This site on ribonuclease VapC poses a mixed chemical problem. Nonpolar side chains on its helices lie beside acidic residues and exposed backbone, so a binder has to cover a greasy patch while supplying partners for the polar groups it takes away from water.

Target sequence: MIVVDSSVWIDFLRQAGTPQESELVELAGSDHDVALTGSILTEVLRGCDSDSEAEQIGQHLLNFTVLEPESELEYLRAAQVFREARSRGVTVHGLGDLLVASACLSKDAWLLHNDRDFDNLAAVSDLKIWKPTA

Starting nanobody (VHH): EVQLVESGGGLVQPGGSLRLSCAASGGTISNSFIGWFRQAPGKEREFVAAIYVPSDKKAYADSVKGRFTISADNSKNTAYLQMNSLKPEDTAVYYCAKNRRYNGKDWGQGTLVTVSS

Backbone model:
Amino acid sequence: MIVVDSSVWIDFLRQAGTPQESELVELAGSDHDVALTGSILTEVLRGCDSDSEAEQIGQHLLNFTVLEPESELEYLRAAQVFREARSRGVTVHGLGDLLVASACLSKDAWLLHNDRDFDNLAAVSDLKIWKPTA
Amino acid sequence: EVQLVESGGGLVQPGGSLRLSCAASGGTISNSFIGWFRQAPGKEREFVAAIYVPSDKKAYADSVKGRFTISADNSKNTAYLQMNSLKPEDTAVYYCAKNRRYNGKDWGQGTLVTVSS
Repeated sequence: MIVVDSSVWIDFLRQAGTPQESELVELAGSDHDVALTGSILTEVLRGCDSDSEAEQIGQHLLNFTVLEPESELEYLRAAQVFREARSRGVTVHGLGDLLVASACLSKDAWLLHNDRDFDNLAAVSDLKIWKPTA
Repeated sequence: EVQLVESGGGLVQPGGSLRLSCAASGGTISNSFIGWFRQAPGKEREFVAAIYVPSDKKAYADSVKGRFTISADNSKNTAYLQMNSLKPEDTAVYYCAKNRRYNGKDWGQGTLVTVSS
């Protein structure tokens, strides 16, 4: 399972030309289980200019697995991940990033992202980062 | 459910070219990811190429980069795989697939490509 962060989805929809966008197309066209969280879905769709745009983009995102929290334990894990990272000199600034990381850890999933905070977090945790092949 | 029919396979000499077609019916490709896969005898099915039709964004397996080109024609509801500089290693049954909700896929039945002198 590969979770694709909102940073990659947003760049893909804008056609920004990042390596992560090409990796997303490859993964989506392959047999890989591509996923996003409910918070990623919300973050992408809140940036839309109209209900019509949000509906269209939402239909594209629903081609993939939308992860739901396993239980309250996923939120407890997110808080623990923050404290453990801080004790090792890594501060994660966004609650959204912690929730994405916790979801990945809960599912033993890889994370495709374009946000340095996840690389910093992975250096001090079991978070697995999916790197573009090119 | 969308039905996909591959065509354009055949026997070709090394260095030759073929164009595969993936015609869709019962639904549109215009809002979709379309992928091409291949399976050689005794091997696992492997990814070849993919396109996100709305933005024309493409990806290729390393083994086919520079030789194969994926495309789509919305007016014909058809995706294509242009295969150039073909090698014996490209011999396989080629399948197209369309994504549906929650990582579901609609698959074609396949078209055989044989590259042999």

Numbering is sequential along each chain and follows no antibody scheme. All structures and outcomes are computed predictions, untested by experiment.

At the start, binder F33 in CDR1 rests against target F12, V25, A28 and F64, while CDR3 hydrogen-bonds along target L62 to T65. In the binder's framework, F37 and F47 cover target G29 and S30, and R45 forms a salt bridge with target D31. Each step modifies the parent sequence, meaning the best design so far, and changes always refer to binder residues.

## Step 1: A59S+R101H

A59S+R101H is inferior to the parent sequence by the score. Binder A59 sits against target V25 and E26, while R101 only grazes target L62 and N63. The variant has no reliable pose. A hydroxyl beside valine may be unwelcome, but the two changes cannot be separated.

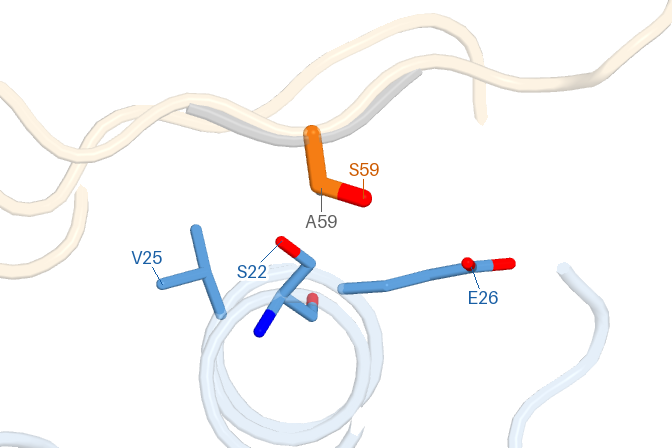
A59S overlaid on the parent's pose near target S22, V25 and E26, with the old side chain gray, the new one orange and target residues blue. Dashes in these pictures mark polar contacts in a single prediction; the description keeps to bonds found in a majority of the models.

## Step 2: Y102L

By the score, Y102L is inferior. Binder Y102 pairs its backbone with those of target L62 and N63. Leucine has the same backbone groups, yet the variant cannot be placed confidently, so these contacts do not explain the loss.

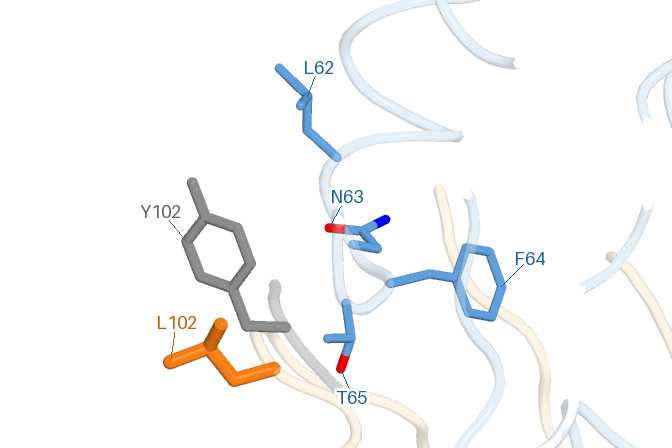
Y102L beside target L62 to T65.

## Step 3: F33W

F33W is about level by the score and is not kept. The larger ring retains target F12, V25, A28 and F64 and also reaches L24, while binder K57 trades target E21 and V25 for Q15. The patch appears to accommodate an indole without net benefit.

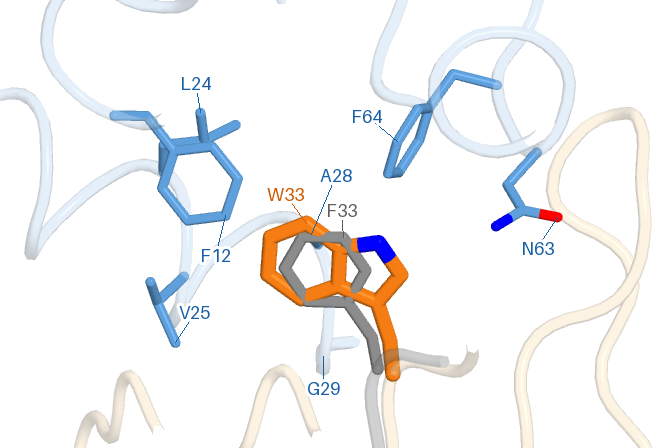
F33W among target F12, L24, V25, A28 and F64.

## Step 4: K57D+N99Y+Y102S

K57D+N99Y+Y102S is far inferior by the score, and no dependable pose emerges. In the parent, binder K57 lies along target F12, E21 and V25, and N99 hydrogen-bonds to the backbone of target A28. Aspartate may repel target E21, though either accompanying change could contribute.

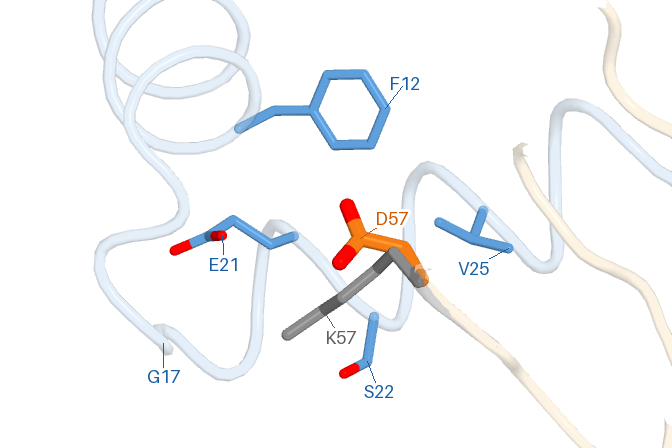
K57D overlaid on the parent's pose near target F12, E21 and V25.

## Step 5: P54L+N99L+Y102G

P54L+N99L+Y102G roughly ties by the score, so the parent sequence stands. Binder L54 reaches target H60, and L99 exchanges the hydrogen bond to target A28 for packing against N63 and F64. Binder G102 keeps its backbone bond to target N63 but not L62, while binder K57 and N103 shed some packing. Gains and losses seem to cancel.

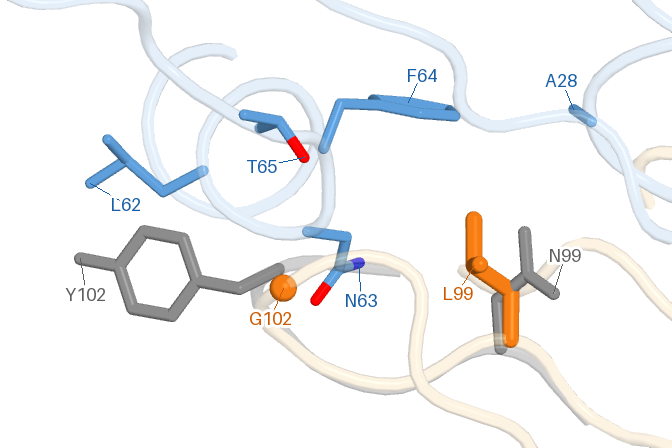
Y102G and N99L near target A28, L62, N63 and F64.

## Step 6: N31F+Y52N+A59F

With N31F+Y52N+A59F, the design is far inferior by the score and its placement is uncertain. Binder N31 and Y52 originally hydrogen-bond to target H60, and the tyrosine also covers target F12. Removing that ring or crowding binder position 59 could each be responsible.

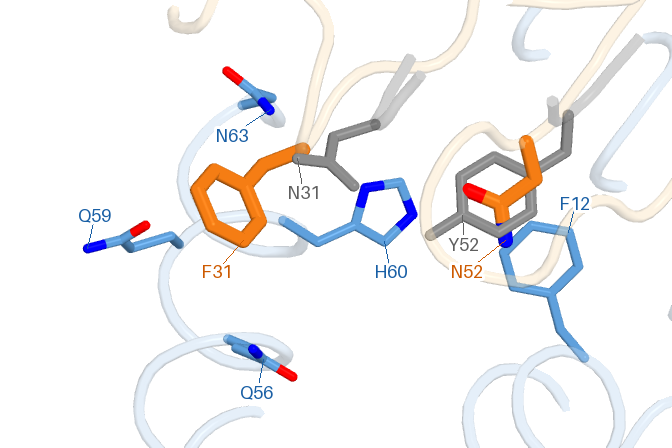
N31F and Y52N near target F12, Q56 and H60.

## Step 7: F33G+R101S+Y102T

F33G+R101S+Y102T proves far inferior by the score, with no trustworthy pose. Glycine removes the ring that covers target F12, V25, A28 and F64. An empty hydrophobic center is a plausible cause, although the CDR3 changes confound that reading.

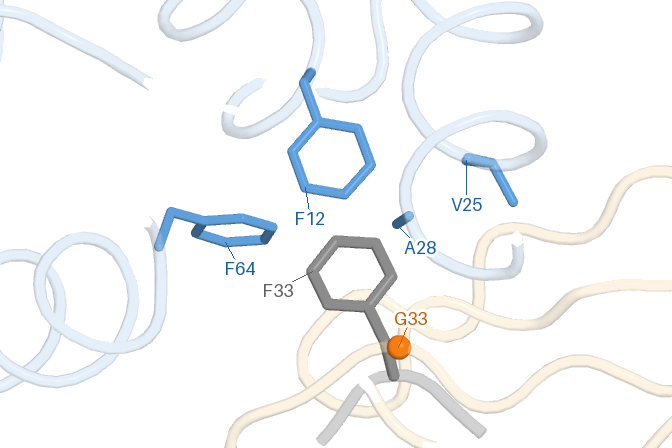
F33G facing target F12, V25, A28 and F64.

## Step 8: R100K+R101Y+Y102F

By the score, R100K+R101Y+Y102F is far inferior. The parent's two arginines only brush the target around N63, and binder Y102 bonds through its backbone. The variant lacks a convincing pose, and the old contacts offer little explanation.

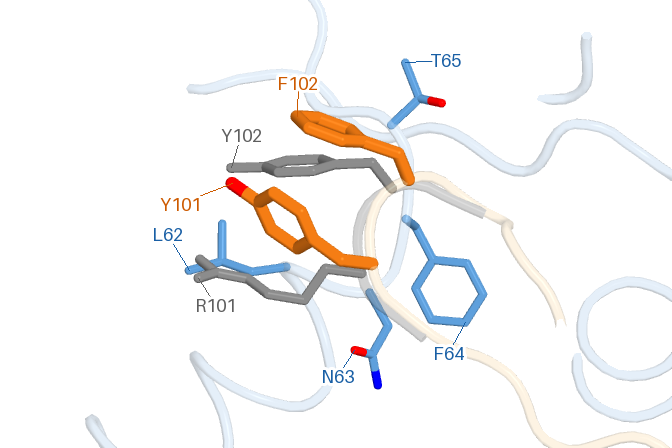
Y102F and R101Y alongside target L62 to T65.

## Step 9: N103H

N103H is inferior by the score. Binder N103 hydrogen-bonds to target D33 and T65 and to the backbones of V34 and N63. With histidine, the pose is unresolved, probably because a bulkier ring cannot reproduce the amide's arrangement of donor and acceptor.

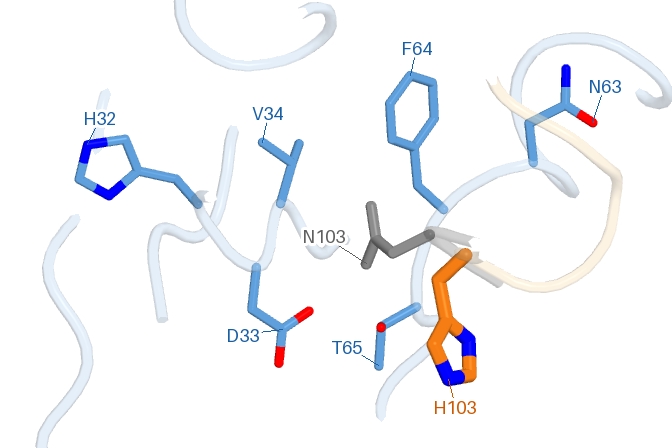
N103H among target D33, V34, N63 and T65.

## Step 10: F33V+Y102Q

F33V+Y102Q comes out inferior by the score and yields no reliable pose. Valine is nonpolar but may be too short to span target F12 and F64 as phenylalanine does. The glutamine's share is unknown.

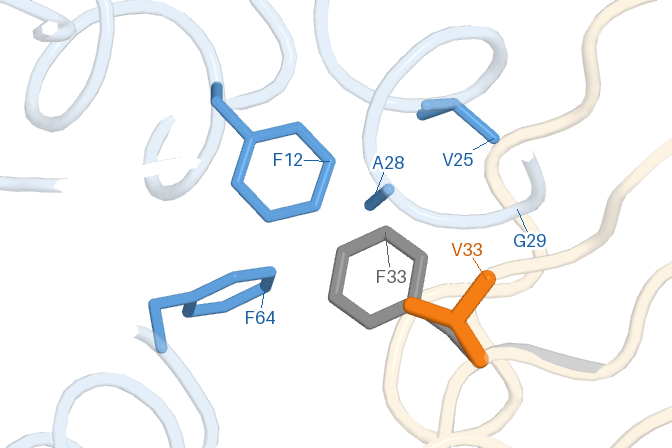
F33V facing target F12, V25, A28 and F64.

## Step 11: D56G+Y102N

D56G+Y102N is superior by the score and becomes the parent sequence. Binder position 56 has no stable target contact before or after, and N102 retains the backbone bond to target N63. No new contact accounts for the gain. Glycine and asparagine both suit tight turns, so either might ease a loop's conformation.

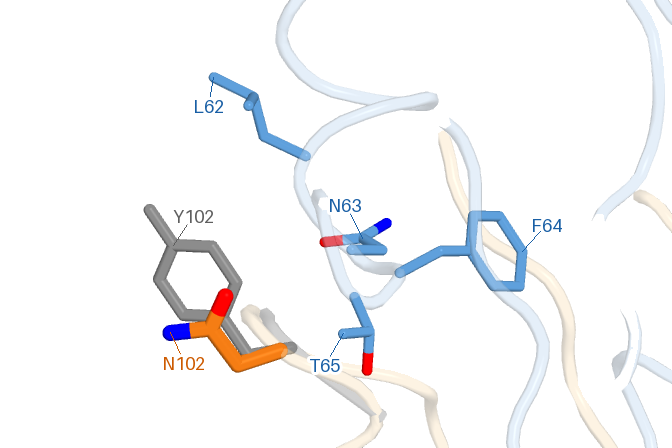
Y102N beside target L62 to T65.

## Step 12: Y52F+K58N+A59G

By the score, Y52F+K58N+A59G is superior, and all three changes carry forward. Binder F52 still lies against target F12 and H60, giving up the hydroxyl's hydrogen bond. Binder N58 and G59 only skim the helix around target V25, while binder F47 gains packing against target S30 relative to the parent. Smaller side chains may let this face settle differently, but no change is isolated.

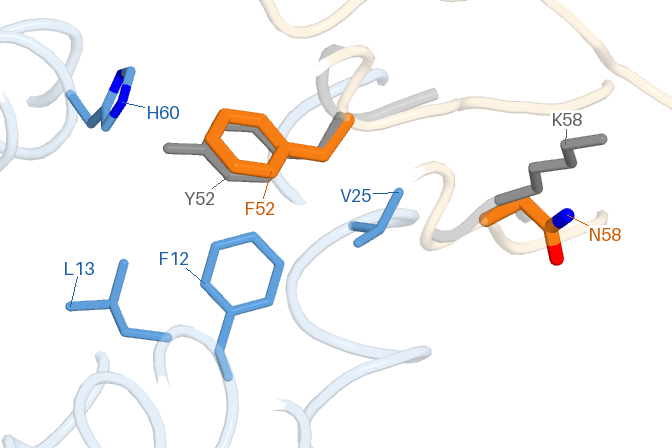
Y52F and K58N near target F12, V25 and H60.

## Step 13: K57Q

K57Q is superior by the score and joins the parent sequence. Beforehand, the lysine touches target F12, E21 and V25 and forms a salt bridge with E21. Glutamine hydrogen-bonds to both target E21 and the F12 backbone, and rests against F12 and Q15. A neutral amide serving both partners appears to fit better than a flexible positive charge.

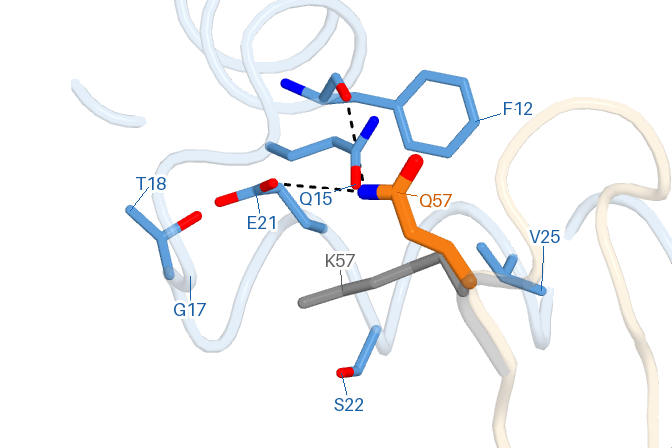
K57Q among target F12, Q15, E21 and V25.

## Step 14: Q57N+N58P+N99T

Q57N+N58P+N99T is far inferior by the score and is dropped. The shorter binder N57 holds target F12 but loses E21 and Q15. Binder T99 and K105 both lose their bonds to the backbone of target A28, while binder P58 stays peripheral. The missing hydrogen bonds likely matter, and proline may also strain the strand.

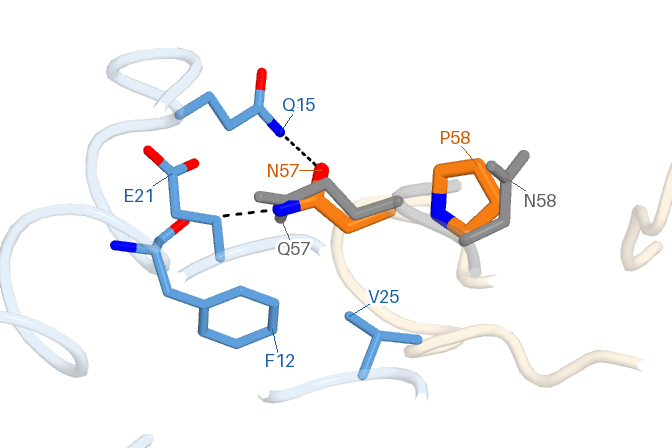
Q57N and N58P near target F12, Q15, E21 and V25.

## Step 15: N31D+P54D+N102Q

N31D+P54D+N102Q is inferior by the score, leaving the parent sequence in place. Binder D31 loses its backbone bond to target H60, and D54 makes no lasting contact. Binder Q102 bonds to target N63 but not L62, which the current parent also engages, and binder N99 releases target A28. New contacts from binder Y60 to target E26 and binder W107 to target D31 apparently fail to compensate.

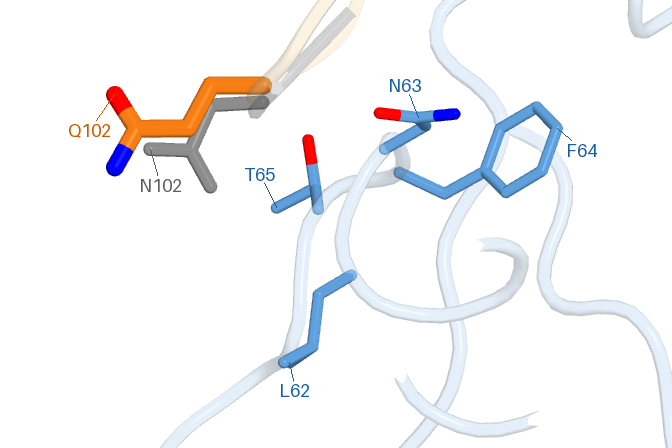
N102Q beside target L62 to T65.

## Step 16: F33Y+I51R+N102A

By the score, F33Y+I51R+N102A is far inferior and is not kept. Binder Y33 leaves target F12 and hydrogen-bonds to H60, with which binder N31 loses contact. Binder R51 only grazes target V25, and A102 keeps the backbone bond to target N63 alone. The hydroxyl may compete for target H60, or arginine may disturb the nanobody's own packing.

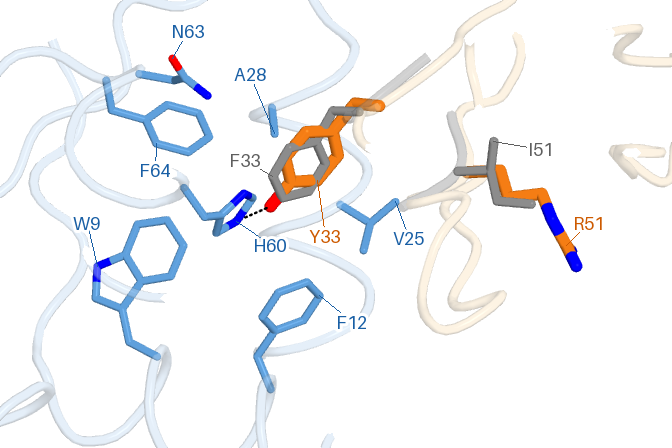
F33Y and I51R near target F12, V25, H60 and F64.

## The resulting design

The best design comes from step 13 and carries Y52F+D56G+K57Q+K58N+A59G+Y102N. It is far superior to the start by the score, and its interface is predicted with confidence.

Final sequence: EVQLVESGGGLVQPGGSLRLSCAASGGTISNSFIGWFRQAPGKEREFVAAIFVPSGQNGYADSVKGRFTISADNSKNTAYLQMNSLKPEDTAVYYCAKNRRNNGKDWGQGTLVTVSS

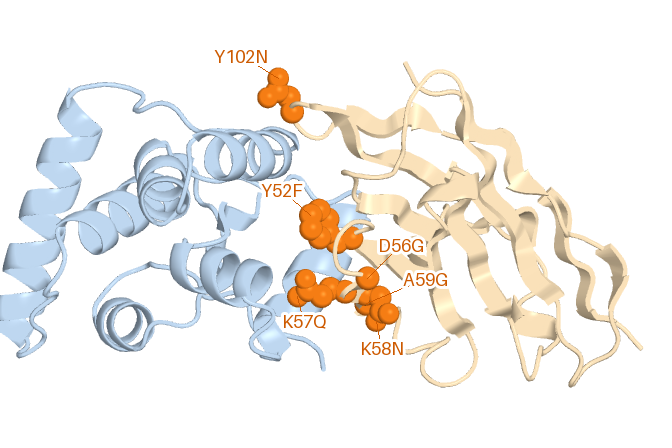
The whole final complex, with the target pale blue, the binder pale orange and side chains that differ from the start as orange spheres.

The predictions favor an aromatic center, with binder F33 over target F12, V25, A28 and F64, and binder F52 against target F12 and H60. Tryptophan is tolerated at 33. Around this center they favor amides: binder Q57 for target E21 and the F12 backbone, and binder N103 for target D33, V34 and T65. Single changes support both choices.

The favored model also keeps binder N31 on target H60, binder N99 and K105 on the backbone of target A28, and framework F37, R45 and F47 around target G29 to D31. Binder position 102 bonds through its backbone, yet its identity matters. Asparagine there, like G56, N58 and G59, is supported only in combination.

The predictions argue against binder L102 and H103. More tentatively, because these changes come in groups, they disfavor small or hydroxyl-bearing side chains at 33, loss of the ring at 52, a shorter or acidic residue at 57, and anything larger than alanine at 59.